The surface our binder covers runs from a helical patch and its neighbouring loops, across the edge of a beta sheet, and out along a proline-rich tail. It belongs to the lactose phosphotransferase system repressor from the Terrabacteria group.

Here is the target: MSPDEVPTGSAELLNPQARQERIRDRVLELGSARIEDLARELGVSVMTIHRDLDRLADEGWLRKTRGAATAQQSVLFESNVRYRTTQQGDAKKALAGAALEHIDRGQAILLDDSTTSLALARALPESGPLTVITNFLAIVNALAGRPGIELISLGGSYDPHYDAFQGMATCDHIKPLRADTVFISTSAVADGHCYHQSQEAILVKRALLEAAQRRILLVDHTKFRKRALHRVAPLSDFDLVIVDDRISRAELEALREDGVTVQVAALRPGPPES

And here is the starting minibinder: SKKIKELKMKTKGFRNGEGEDVYLLGVSILREGNKQPEVYSYTFEEEQDMINAMKAVLEMYEKDQRQ

Co-folded model of the target and the binder:
Amino acid sequence: MSPDEVPTGSAELLNPQARQERIRDRVLELGSARIEDLARELGVSVMTIHRDLDRLADEGWLRKTRGAATAQQSVLFESNVRYRTTQQGDAKKALAGAALEHIDRGQAILLDDSTTSLALARALPESGPLTVITNFLAIVNALAGRPGIELISLGGSYDPHYDAFQGMATCDHIKPLRADTVFISTSAVADGHCYHQSQEAILVKRALLEAAQRRILLVDHTKFRKRALHRVAPLSDFDLVIVDDRISRAELEALREDGVTVQVAALRPGPPES
Amino acid sequence: SKKIKELKMKTKGFRNGEGEDVYLLGVSILREGNKQPEVYSYTFEEEQDMINAMKAVLEMYEKDQRQ
């Protein structure tokens, strides 16, 4: 028996949750995986893989097809604010830290309805003065009553799926504003553009972009590997794009070759590697 | 990698609204022949960790200059 035929890491010894997370991550990486291939890679029975896949499918991560598991790509599932809040917490904290370098006392900033902007809002200094303008109810709740924060809530039609205010009234409220900096996030980045799932959210995000002197996009590395239906803006519209350090070297180089000004937010302390 | 022509570091420290101390280290590296710097940001809960990272950046710079 060659060394290449020995199962990696005695997967039968993993607790079921750890094994299921490995299966999920593998199926998401491949997009689709044969059940027999998963069993071979993890060193467990096909029956065990079926039980793990049934749980993962019940949780919405994937679907079983004949002999295979395929990653679930539900727009409504991925766009839900409750789901998005649970994703990439460490990356969002790093992005927030990098964004704080661009906020000074006495400024007015616009924050959109992204959970990344919420992470920034929670990380703001306790002492002010700072004006924060947002359409995201979670940010309003996080900052309400904070000393040193002048909070401006952009009202309008409330959408509970996004926990945010949207519509014509929201956009009209934004039009006369002139802020120092806007921070937004979007669902995906590809081909020199950023993309989002919701047309109503895009209208507000575009209005926010037009109301600020400086425009900063905050996106974690997963946004380069996702798709979203609607184009929001070219990356050239932003003065800065902040990404976390789990972005691939190829993705980062492509941004720099396109002339995008990029800042890397590190999840781990230490200098950049050569 | 091309030799480092310019290295800048900046720090910022404050307490956030959740009562946590925050220490930020920004690092900007301009290499020979490049039009724009590479900009990195690090966030720490303890000041000493930020100081240790600054020392590591200086060591990287010194190693680069010896090439």

Every structure and binding effect we discuss is predicted, not measured. The binder has 67 residues, so any higher residue number belongs to the target. We compare each variant with the working design, meaning the best one so far.

With L to Y at position 24, the modelled complex seems more loosely bound. The leucine, on the binder's second strand, rests against the target's G97 and L100. Tyrosine may be too bulky there, but this variant cannot be placed reliably, so that remains a guess. We keep leucine.

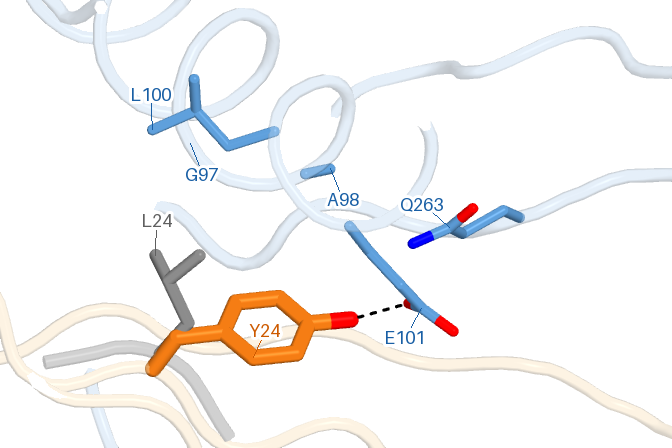
L to Y at position 24 near G97 and L100, with the old side chain gray, the new one orange and target residues blue. Throughout, dashed lines are the polar contacts of just the one model drawn; the discussion ignores those that don't recur across predictions.

Provided V to L at position 39 is present, the binder's hold is predicted to tighten. Both residues, on the third strand, lie against Q263 and form a backbone hydrogen bond with V264. Nearby, the binder's S41 goes from hydrogen bonding with Q263 to packing against it. Perhaps the longer leucine fits this sheet edge better. It joins the working design.

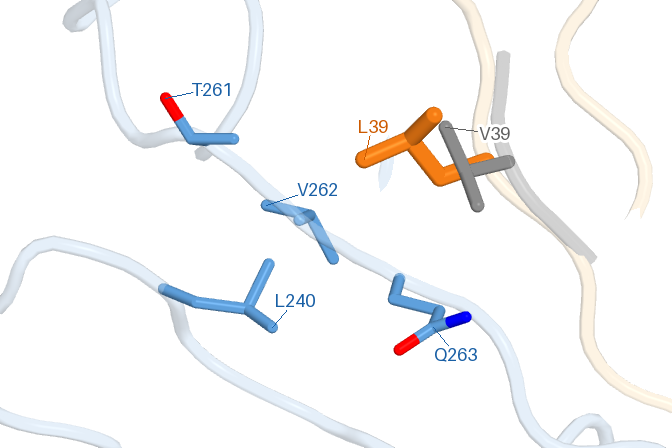
V to L at position 39, with target residues L240, T261, V262 and Q263.

G to D at position 17 is expected to weaken binding. The loop glycine makes a backbone hydrogen bond with L124. Aspartate trades that for a salt bridge with R146, while the binder's N16 loses A123 and its Q36 loses hydrogen bonds to G259 and T261. Glycine probably permits a loop shape worth more than the new charge pair, and it stays.

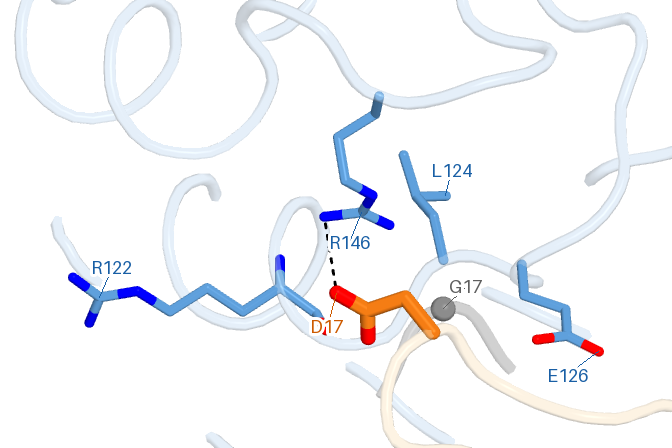
G to D at position 17, the old binder laid onto the new pose, with target residues L124 and R146.

So here's the deal with K to R at position 12: predicted binding is about the same. From the first strand, lysine hydrogen bonds to the backbone of L100 and I103, leans on E101 and forms a salt bridge with D104. Arginine retains only the backbone bonds, which suggests that they matter most. We stay with lysine.

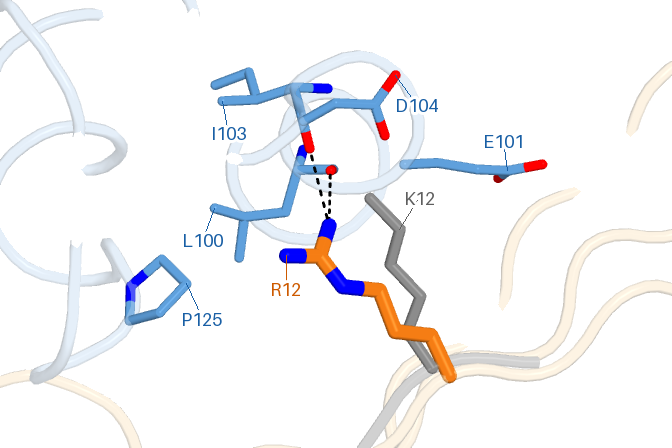
K to R at position 12, with target residues L100, E101, I103 and D104.

Now the binder is changed by K to N at position 12, S to Q at position 41 and Y to F at position 42. What follows for predicted binding is severe impairment. The short asparagine loses lysine's hydrogen bonds and salt bridge and only grazes E101. Q41 preserves the strand pairing and adds contact with E101, while F42 keeps A266 and swaps G270 for P269. Elsewhere, the binder's K10 gains a salt bridge with E101, but L24 loses L100. I suspect position 12, though we cannot separate the mutations. None is carried forward.

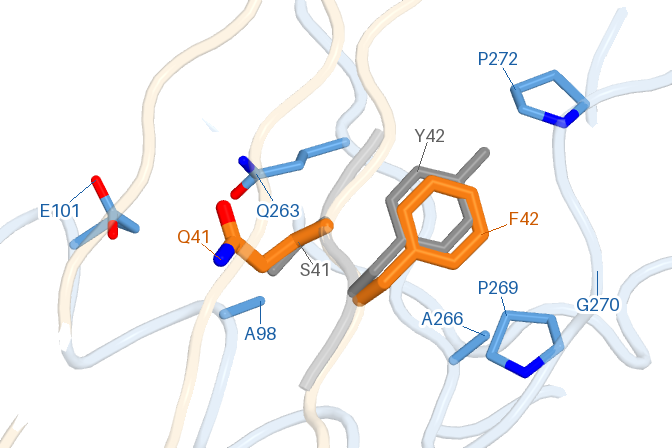
S to Q at position 41 and Y to F at position 42, with target residues including E101, Q263, A266, P269 and G270.

With N to E at position 16, the computed complex seems less tightly bound. Asparagine sits against A123, whereas glutamate merely skims the stretch from R122 to E126. A longer, charged side chain may settle poorly here, especially near the acidic E126. Asparagine remains.

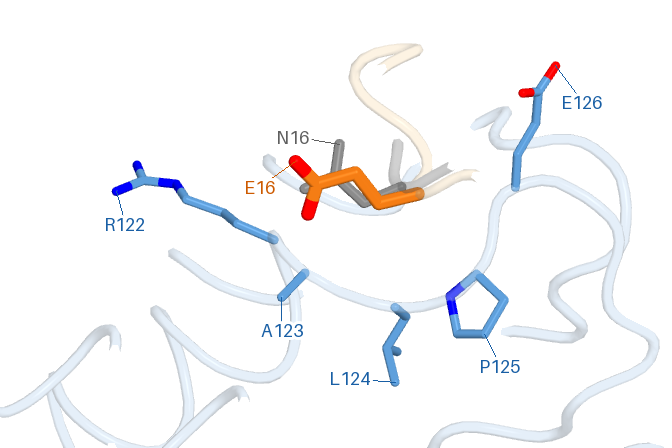
N to E at position 16, with target residues R122 through E126.

Provided S to M at position 1, N to T at position 16 and L to I at position 24 are present, the predicted hold tightens. Neither residue at position 1 makes a lasting contact. T16 still meets A123, and I24 still meets G97 and L100. The gains appear elsewhere: the binder's E18 reaches R122, and its T43 touches G97 and pairs with the backbone of A266. Threonine and isoleucine are beta-branched and may steady their strands, but no single mutation can take the credit. All three enter the working design.

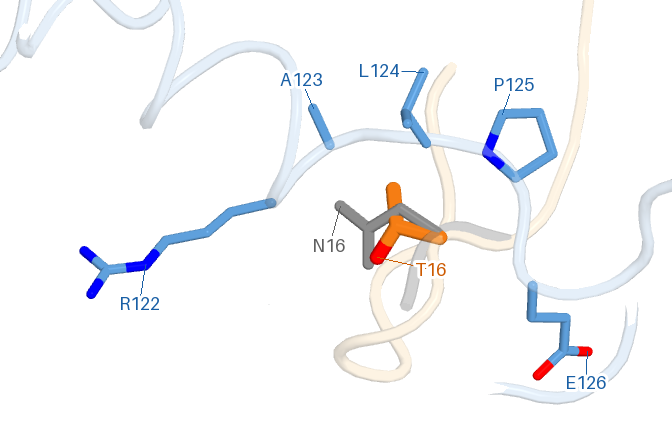
N to T at position 16, with target residues R122 through E126.

F to K at position 44 is expected to leave binding as is. The phenylalanine ring lies on P269, which lysine scarcely reaches, and the backbone bond from T43 to A266 goes too. Apparently neither contact contributes much. We keep phenylalanine.

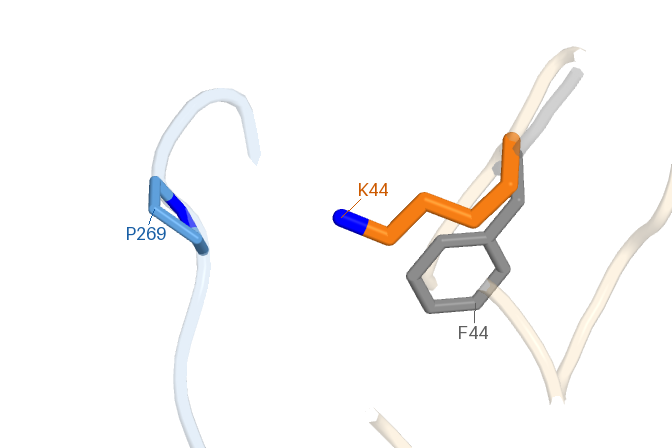
F to K at position 44, with target residue P269.

Here's the deal with E to D at position 45: in the model, it binds about the same. The loop glutamate forms a salt bridge with K93, and the shorter aspartate finds no regular partner, while the binder's F44 picks up R268. That may compensate, or the bridge may simply be worth little. Glutamate stays.

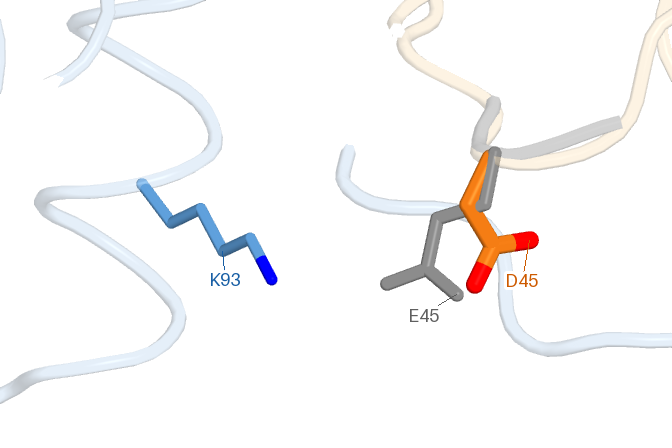
E to D at position 45, with target residue K93.

Next the binder is changed by A to N at position 53, and what follows is enhanced predicted binding. From the binder's helix, alanine hardly reaches G270. Asparagine rests against it and hydrogen bonds to its backbone, which a glycine leaves accessible. The binder's Y42 also gains a bond to that backbone, and M60 meets P271 and P272, although T43 and F44 each lose a contact. A better-secured target tail is a plausible explanation. We carry N53 forward.

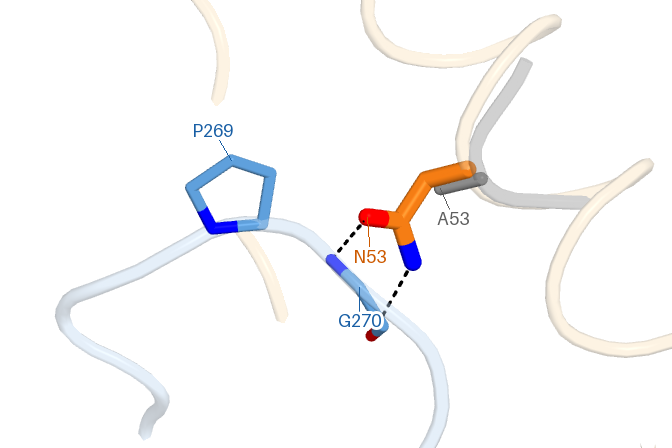
A to N at position 53, with target residues P269 and G270.

With Y to V at position 40, the modelled complex seems just as tightly bound. Tyrosine spans V264 and P272, and valine reaches only the proline. The binder's E38 loses R256, but L39 gains V262 and Y42 gains P269, so the neighbours may make up the difference. We retain tyrosine.

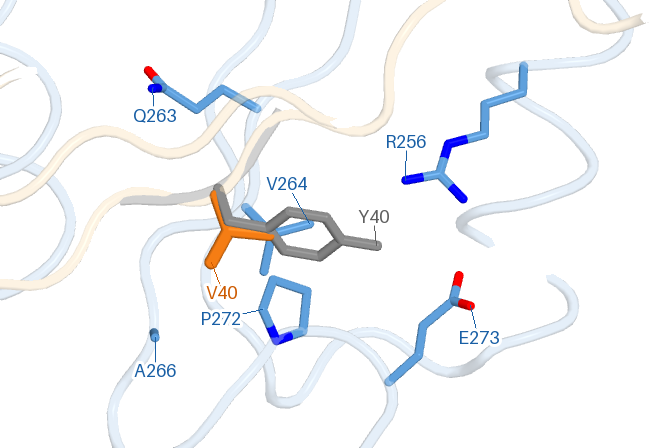
Y to V at position 40, with target residues including R256, V264 and P272.

Provided M to H at position 1 is present, the binder's grip is predicted to hold steady. In the working design, methionine now touches S274 at the target's very end, and histidine does likewise. A meeting of two chain ends probably demands little of the side chain. Methionine stays.

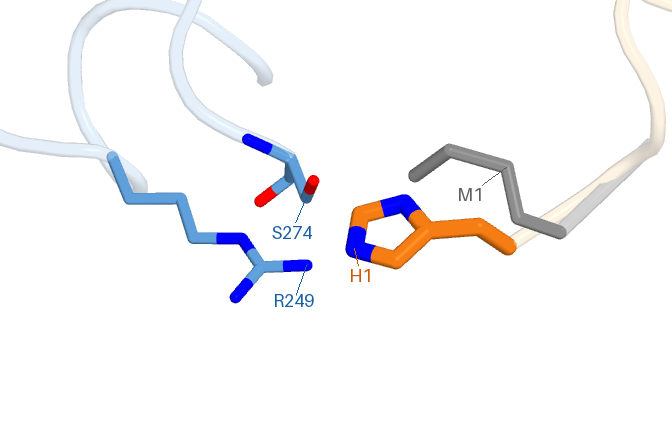
M to H at position 1, with target residues R249 and S274.

I to K at position 24 is expected to weaken binding greatly. Isoleucine makes a hydrophobic contact with L100. Lysine gives this up for a hydrogen bond to the backbone of G97 and a salt bridge with E101. Meanwhile, the binder's K12 loses its bonds to the backbone of L100, E101 and I103. The added charge seems to cost both the nonpolar contact and the neighbouring anchor, so we keep isoleucine.

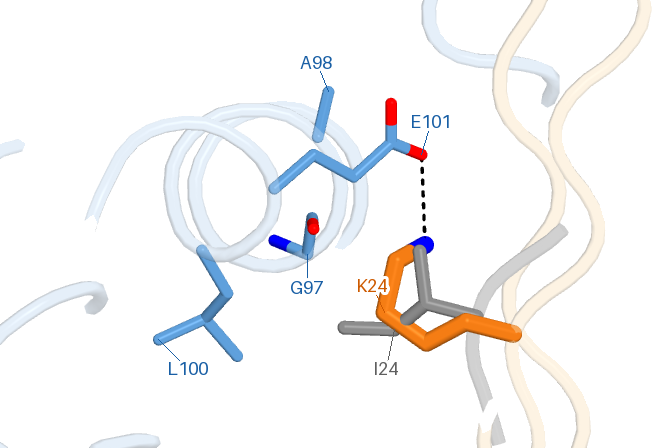
I to K at position 24, with target residues G97, A98, L100 and E101.

The deal with V to M at position 57 is that computed binding stays about the same. Valine, on the helix, only brushes P271 and P272, while methionine settles against both. But the binder's M60 loses P272 and N53 no longer packs against G270, so packing appears to be redistributed with no net gain. Valine remains.

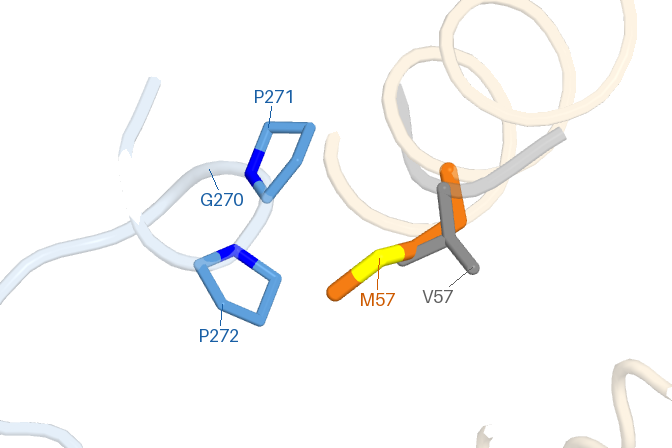
V to M at position 57, with target residues G270, P271 and P272.

The binder is changed by N to G at position 53. What follows for predicted binding is impairment. Asparagine's hydrogen bond and packing at G270 disappear, leaving a faint contact with P269, and the binder's M60 loses P271. This fits the idea that asparagine secures the tail; glycine may also loosen the helix. We keep N53.

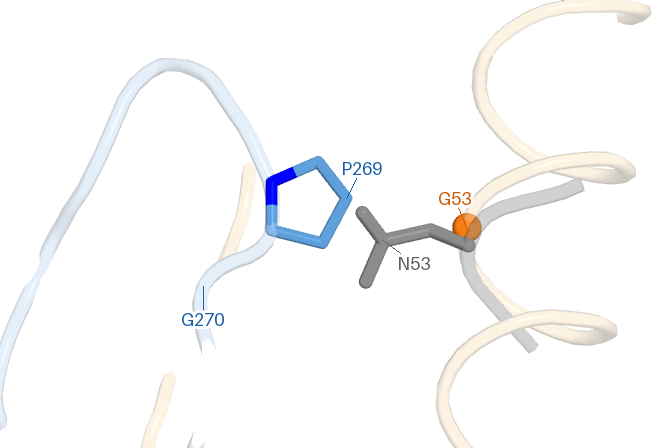
N to G at position 53, with target residues P269 and G270.

The best design overall therefore carries M1, T16, I24, L39 and N53. It is predicted to bind far better than the start, and its interface is modelled with confidence.

Here is its sequence: MKKIKELKMKTKGFRTGEGEDVYILGVSILREGNKQPELYSYTFEEEQDMINNMKAVLEMYEKDQRQ

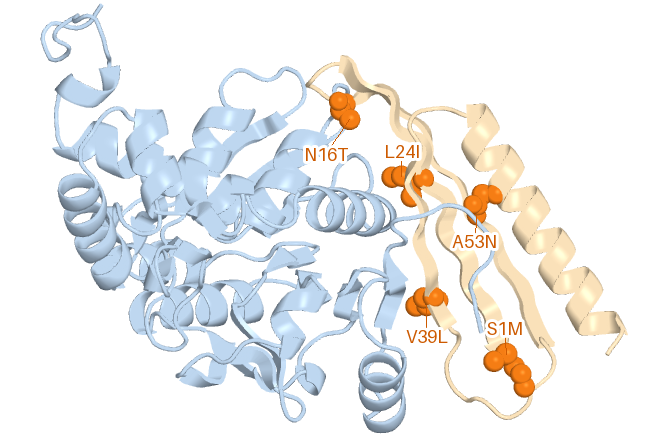
The whole final complex, with the target pale blue, the binder pale orange and the side chains that differ from the start as orange spheres.

So what does this target want? Along its sheet edge, the predictions favor a binder strand pairing with V264 and A266 through positions 39 and 41, with leucine over valine at 39. At the helix, they favor an aliphatic residue at position 24 against L100, and a long hydrogen-bond donor, lysine or arginine, at 12. Beside A123 and L124, they favor a compact, neutral residue at 16 and glycine at 17. For the tail, they favor asparagine at 53, bonding to G270 alongside Y42.

Positions 1, 40, 44, 45 and 57 tolerate the mutations tried. The predictions argue against tyrosine or lysine at 24, acidic residues at 16 or 17, glycine at 53, and N12, Q41 and F42 in combination. They also warn against gaining a salt bridge at the price of hydrogen bonds to the target's backbone.